Student: The target is a YbgC/FadM family acyl-CoA thioesterase from Campylobacterota, with this sequence: MKTRIYYDDTDAGGVVYHANYLKFCERARSDLFYRHGKSPAVNGGHFVVRHLEADYFKPAKLGDMIDVRNELLEMKNASLRLRQDVFKQEEKLFSMTSTLAYVKEGKPCKIDEETKAFFISVFKELE

The starting antibody Fv has these heavy and light chains: VH: EVQLVESGGGLVQPGGSLRLSCAASGFTFNDYAIHWVRQAPGKGLEWVARIIIRNGRTRYADSVKGRFTISADTSKNTAYLQMNSLRAEDTAVYYCARVDIGPLQPLRPLDYWGQGTLVTVSS VL: DIQMTQSPSSLSASVGDRVTITCRASQDLDYFGLNLLAWYQQKPGKAPKLLIYWASRLYSGVPSRFSGSGSGTDFTLTISSLQPEDFATYYCQQYRRIPYTFGQGTKVEIK

The predicted pose of the binder on its target:
Amino acid sequence: MKTRIYYDDTDAGGVVYHANYLKFCERARSDLFYRHGKSPAVNGGHFVVRHLEADYFKPAKLGDMIDVRNELLEMKNASLRLRQDVFKQEEKLFSMTSTLAYVKEGKPCKIDEETKAFFISVFKELE
Amino acid sequence: EVQLVESGGGLVQPGGSLRLSCAASGFTFNDYAIHWVRQAPGKGLEWVARIIIRNGRTRYADSVKGRFTISADTSKNTAYLQMNSLRAEDTAVYYCARVDIGPLQPLRPLDYWGQGTLVTVSS
Amino acid sequence: DIQMTQSPSSLSASVGDRVTITCRASQDLDYFGLNLLAWYQQKPGKAPKLLIYWASRLYSGVPSRFSGSGSGTDFTLTISSLQPEDFATYYCQQYRRIPYTFGQGTKVEIK
Repeated sequence: MKTRIYYDDTDAGGVVYHANYLKFCERARSDLFYRHGKSPAVNGGHFVVRHLEADYFKPAKLGDMIDVRNELLEMKNASLRLRQDVFKQEEKLFSMTSTLAYVKEGKPCKIDEETKAFFISVFKELE
Repeated sequence: EVQLVESGGGLVQPGGSLRLSCAASGFTFNDYAIHWVRQAPGKGLEWVARIIIRNGRTRYADSVKGRFTISADTSKNTAYLQMNSLRAEDTAVYYCARVDIGPLQPLRPLDYWGQGTLVTVSS
Repeated sequence: DIQMTQSPSSLSASVGDRVTITCRASQDLDYFGLNLLAWYQQKPGKAPKLLIYWASRLYSGVPSRFSGSGSGTDFTLTISSLQPEDFATYYCQQYRRIPYTFGQGTKVEIK
């Protein structure tokens, strides 16, 4: 998902505030659902971030065009793991690995085979 | 009612060409991939090629690469298999079949098959 | 390429028998917890029909006497009580990787 860095994404030093990379990553994974004609709330459930690890390599700046790239790492019965990398052109600026728990009505919920297949297709293109 | 109807089969000499058609109806063509699968007389099934209708991307078995071309015309809900430089080992019944690649039905098998059309390559 | 091997190549059975057909893949068919393995039935002179996908999921309209099991490389199709209309040839197929490949088939005949 490509997006431009605007004034409100930056700190007083003119670089993207570190927490905003999480915002860009959330928008990028939600956008994959919208491209498939769905919302991120699938089958009455939604994902919550349960754990994340992030590396900051180089800051994005006002006016930069960034590209958030998603990779499905693992699918479990009630969670999945993603890697989301933020690029400017082909230069990697940021990398995040996150564990997303699937939750219905405030509780962890098993992902059935149909829903699992849909999530795989959202995060992986078929050959 | 879902239908896939193959046509264009027949007798052809080695080195000849033939174009098969697969006319689709009863479903949203653009949400599918069309595959060709062949079966030599008395033999098992061999996957030949597929096309993803929405984007036109194609893949081929090594045995037919460079000789066969799969295509589709979305205005006619029809897929085609252009077969050139035909060989005796291409003799088979050719089936077209569909795979649902729509947003809610990914990673699906060949869920509907046409009745097939016979191609005989003989000198 | 992924080779698919079925066993047996043929069998004879009576109406009411339990029938088991096995299928082995040369590579793991798992894809993020889904086993990309299908089973088809083909009667003479007819096109194949889908029975089972994701190794164990019954396709819509298929009788419940058909079931599939297995994971990874080893898979089984079971017919719990064979009916007259079940005498056919059965194929397993992987769709984990291009090219898609089929087992050689198992012919189920009337005893």

Where do they meet?

Tutor: Mainly along the target's helical stretch from Glu113 to Leu126, with Glu127 beyond it, the strand from Leu72 to Met75, and the region around His36. Its hydrophobic side chains lie among charged ones, mostly glutamates. Numbering is sequential along each chain. All structures and outcomes here are computed, not measured in a laboratory.

Student: What does heavy R57K with light R57T do?

Tutor: The pair is predicted to be harmless, with no real gain, so the starting design remains the parent. Heavy Lys57 loses arginine's salt bridge to target Glu125. Light Thr57 replaces salt bridges to target Glu113 and Glu114 with a hydrogen bond to Glu113. Those charge pairs seem dispensable here, perhaps because water competes for them.

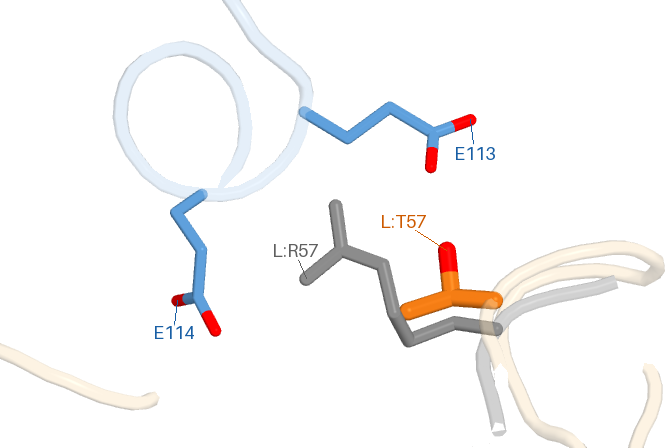
Light R57T beside target Glu113 and Glu114, with the old side chain gray, the new one orange and target residues blue. These views use one predicted model apiece and draw its polar contacts as dashes; only those that persist from model to model count as bonds in the text.

Student: And heavy L107Q with light F32Y?

Tutor: This is predicted to be very harmful. In the parent, heavy Leu107 rests against target Ala117, Ile120 and Leu126, and light Phe32 against Leu72, Glu74, Met75, Ile120 and Lys124. The variant has no reliable placement on the target. Both changes bring polar groups to largely greasy surfaces, which may be the trouble.

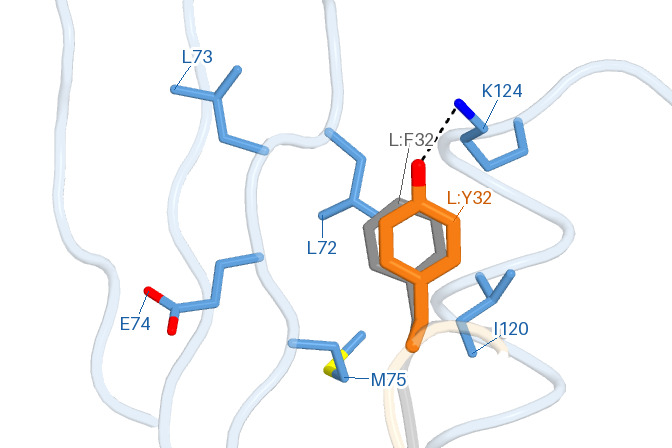
Light F32Y with target Leu72, Leu73, Glu74, Met75, Ile120 and Lys124.

Student: What about heavy D100T/Q105H?

Tutor: It is predicted to be helpful and becomes the parent. Neither position holds a steady target contact before or after, but the antibody shifts. Heavy Pro103 gains packing against target Lys38 and Phe118, heavy Arg59 trades its Glu127 salt bridge for a backbone hydrogen bond, and heavy Arg57 loses its bridge to Glu125. The changes may reshape CDR-H3, though neither can be credited alone.

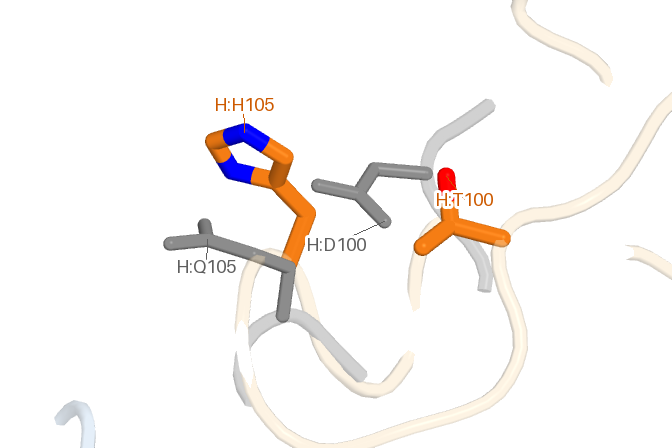
Heavy D100T and Q105H, with no target residue near enough to draw.

Student: How does heavy G102R with light L34E fare?

Tutor: The prediction is that it is severely harmful. Light Leu34 covers target Ala117 and Ile120, whereas glutamate finds no stable partner, plausibly because its charge suits that nonpolar patch poorly. Heavy Gly102 grazes target His36 and Phe118, and arginine only brushes Ser121. Heavy Pro106 and Leu107 also lose packing on the helix.

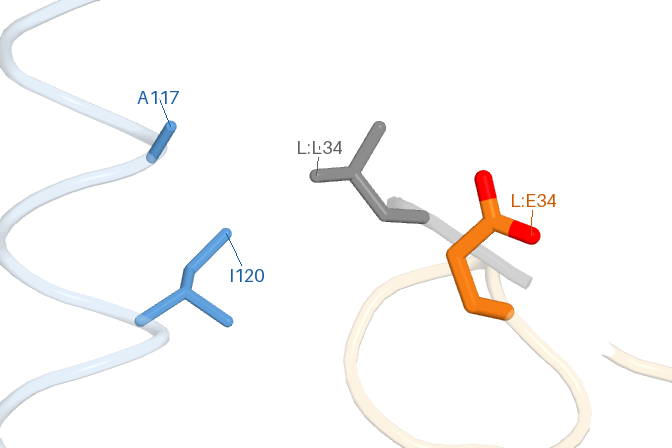
Light L34E with target Ala117 and Ile120.

Student: Suppose we take heavy R57L with light Y95V?

Tutor: That is predicted to be harmful. Heavy position 57 only skims the target near Glu125 with either side chain, and light Val95 keeps tyrosine's backbone hydrogen bond to target Lys124. The losses lie elsewhere: heavy Leu107 and light Leu34 leave target Ala117, and heavy Arg108 loses its salt bridge to Glu114. The local contacts don't explain why.

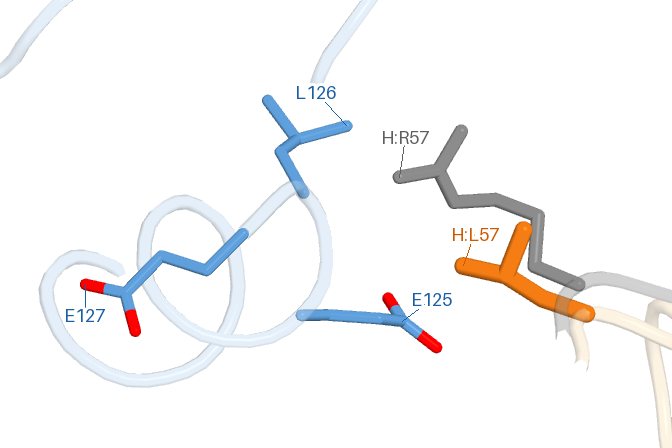
Heavy R57L with target Glu125, Leu126 and Glu127.

Student: What happens with light Y31F/F32M?

Tutor: Together they are predicted to be highly harmful. The parent's light Tyr31 lies against target Ile120 and Lys124 and hydrogen-bonds to their backbone, while light Phe32 spans the strand and Ile120. The variant gives up a hydroxyl and a flat ring, and has no dependable pose from which to read new contacts.

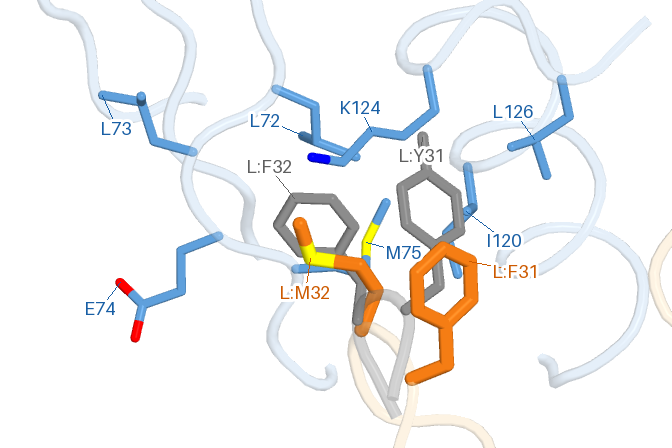
Light Y31F and F32M with target Leu72 through Met75, Ile120, Lys124 and Leu126.

Student: And light F32L/R57K?

Tutor: These too are predicted to be very harmful, again leaving the placement uncertain. Leucine keeps light position 32 hydrophobic but lacks the ring's broad face against the target strand. Lysine keeps the charge that light Arg57 offers target Glu113. Since threonine was tolerated at 57 earlier, I suspect the lost ring more.

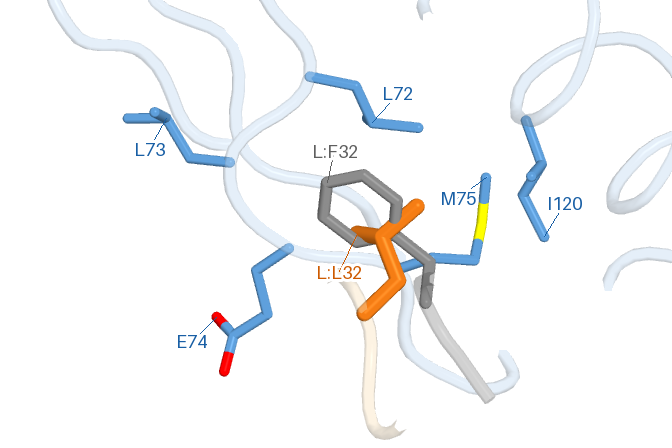
Light F32L with target Leu72 through Met75 and Ile120.

Student: What of heavy L107R with light Y100W?

Tutor: We get a variant predicted to be strongly harmful. Heavy Leu107 sits against target Ala117, Ile120, Ser121 and Lys124. Arginine instead reaches Leu126 and hydrogen-bonds to the Lys124 backbone. Light Trp100 loses tyrosine's faint touch on Lys124, the antibody shifts, and light Tyr31 loses its hydrogen bonds. As with glutamine, a polar side chain at heavy 107 may be a poor substitute for compact hydrophobic packing.

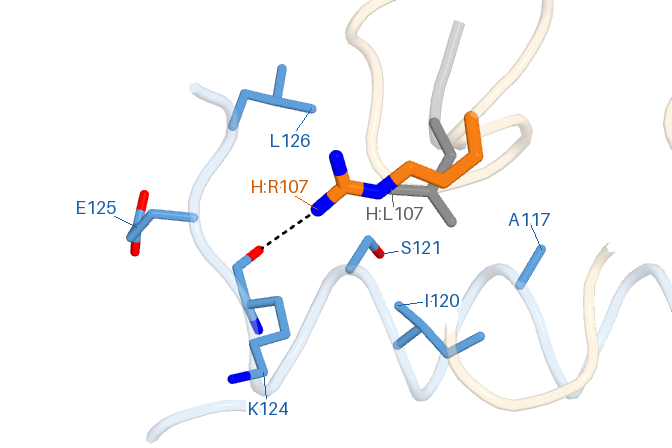
Heavy L107R with target Ala117, Ile120, Ser121, Lys124, Glu125 and Leu126.

Student: How about heavy R54D with light Y95W?

Tutor: The combination is predicted to be very harmful. Heavy Arg54 lightly touches target Arg35 and His36, while aspartate makes no lasting contact. Light Trp95 retains the backbone bond to target Lys124, but heavy Pro103, Pro106 and Leu107 all lose packing. Either a negative charge near an acidic surface or the bulkier ring could be responsible.

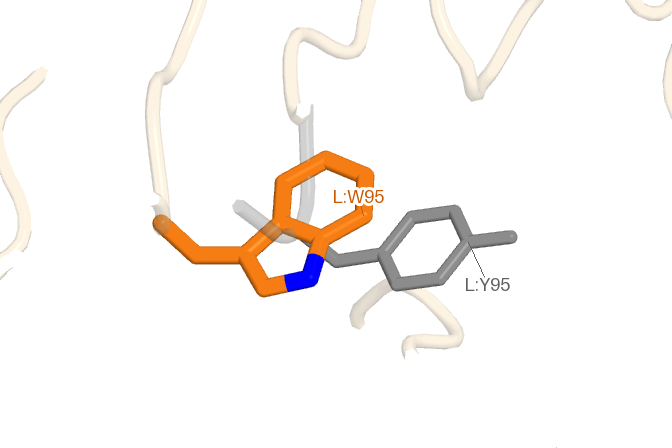
Light Y95W, with no target residue near enough to draw.

Student: What if light Y31F/R57K are combined?

Tutor: The result is predicted to be harmful, though less so than when either accompanied a change at light Phe32. Light Phe31 still packs against target Ile120 and Lys124, but without a hydroxyl it loses the backbone hydrogen bonds. Light Lys57 barely reaches target Glu113, so that salt bridge goes too. The comparison suggests that replacing Phe32 caused the extra damage in those earlier variants.

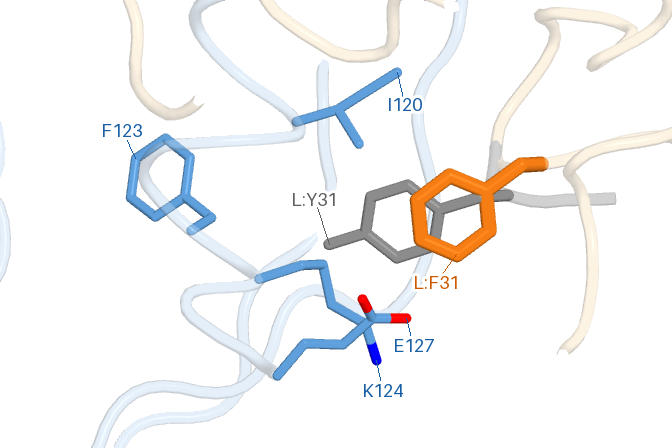
Light Y31F with target Ile120, Phe123, Lys124 and Glu127.

Student: And heavy R108K with light F32W?

Tutor: This pairing is predicted to be harmful. Heavy Lys108 preserves the salt bridge to target Glu114. Light Trp32 stays on the strand and Ile120, but exchanges Met75 for Lys124, while heavy Pro103 loses target Lys38 and heavy Leu107 loses Ser121. The larger ring may nudge the antibody out of its fit, although lysine could contribute.

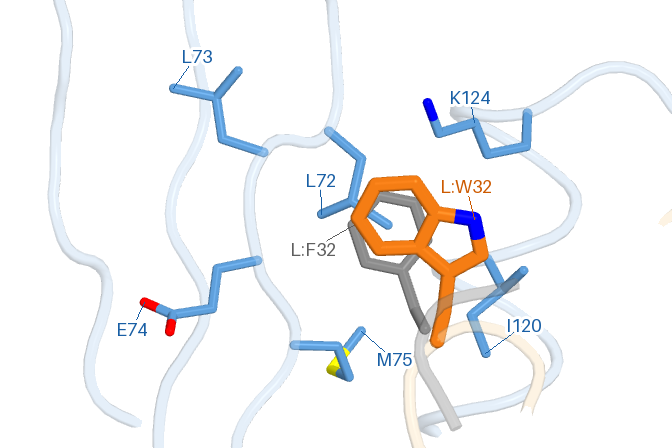
Light F32W with target Leu72 through Met75, Ile120 and Lys124.

Student: What does light Y31D/Y95F give?

Tutor: A variant predicted to be harmful. Light Asp31 forms a salt bridge with target Lys124, but gives up tyrosine's packing and backbone hydrogen bonds. Light Phe95 loses its backbone bond to Lys124, and light Leu36 no longer rests on that residue. The new charge pair apparently cannot repay those losses.

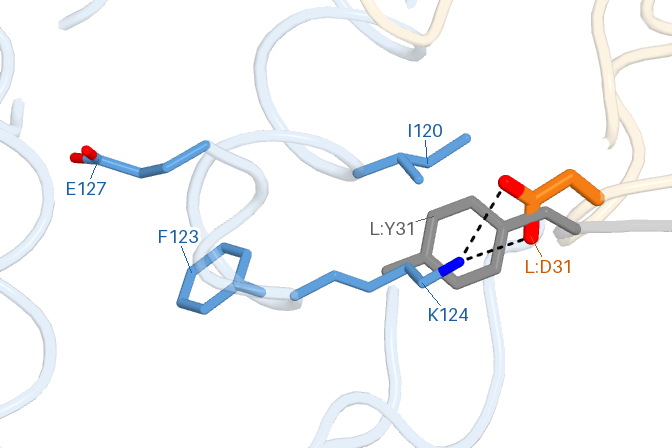
Light Y31D with target Ile120, Phe123, Lys124 and Glu127.

Student: What about heavy A33S/I101T?

Tutor: This is predicted to be helpful, and it becomes the parent. Heavy position 33 has no steady target contact either way, and heavy Thr101, like isoleucine, only grazes target His36 and Glu125. Small hydroxyl-bearing side chains might suit those polar surroundings or steady the loops, but the contacts don't explain the gain.

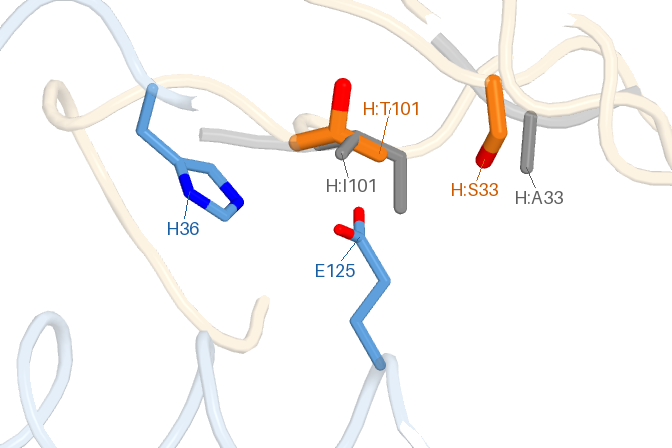
Heavy A33S and I101T with target His36 and Glu125.

Student: And light L34R/R96Y?

Tutor: The pair is predicted to be severely harmful. Light Arg34 loses leucine's packing on target Ala117 and Ile120, as glutamate did, suggesting that neither charge belongs there. Light Tyr96 keeps the backbone bond to target Lys124 but cannot replace arginine's salt bridge to Glu127. Several CDR-H3 packing contacts also disappear.

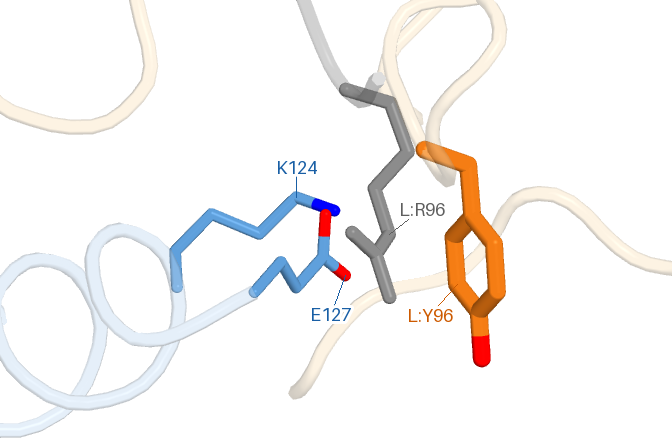
Light R96Y with target Lys124 and Glu127.

Student: Which design comes out best overall?

Tutor: The one carrying heavy A33S/D100T/I101T/Q105H, with the light chain unchanged. It is predicted to be far better than the start, with moderate confidence in its interface. Its sequence is: VH: EVQLVESGGGLVQPGGSLRLSCAASGFTFNDYSIHWVRQAPGKGLEWVARIIIRNGRTRYADSVKGRFTISADTSKNTAYLQMNSLRAEDTAVYYCARVTTGPLHPLRPLDYWGQGTLVTVSS VL: DIQMTQSPSSLSASVGDRVTITCRASQDLDYFGLNLLAWYQQKPGKAPKLLIYWASRLYSGVPSRFSGSGSGTDFTLTISSLQPEDFATYYCQQYRRIPYTFGQGTKVEIK

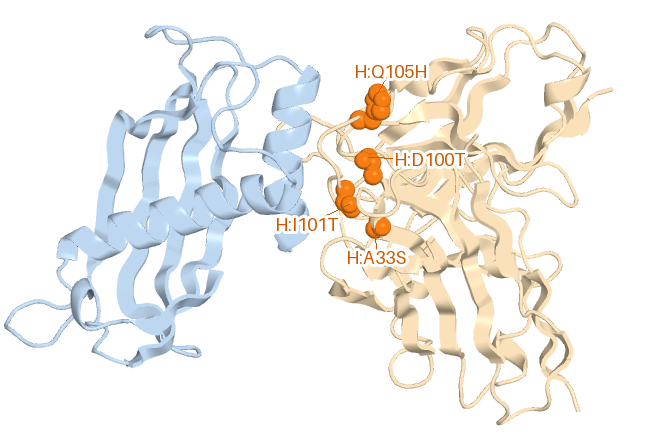
The whole final complex, with the target pale blue, the binder pale orange and side chains that differ from the start as orange spheres.

Student: So what does this target want from a binder?

Tutor: The predictions favor hydrophobic cover of its helix: heavy Leu107 and light Leu34 on target Ala117 and Ile120, and heavy Pro103 and Pro106 on Phe118. They favor phenylalanine at light 32, bridging the target's strand and helix, and tyrosine at light 31, supplying both packing and backbone hydrogen bonds.

Around that core, arginines meet glutamates: heavy Arg108 with target Glu114, light Arg57 with Glu113, light Arg96 with Glu127, and heavy Arg54 with Glu125, while also contacting Arg35 and His36. Not every such bridge appears essential.

Because changes came in pairs, individual roles remain inferences. Still, the predictions argue against charge at light 34, polar side chains at heavy 107, and replacing light Tyr31 or Phe32, even conservatively. They favor keeping that core and placing modest polar side chains at heavy-chain loop positions that scarcely touch the target.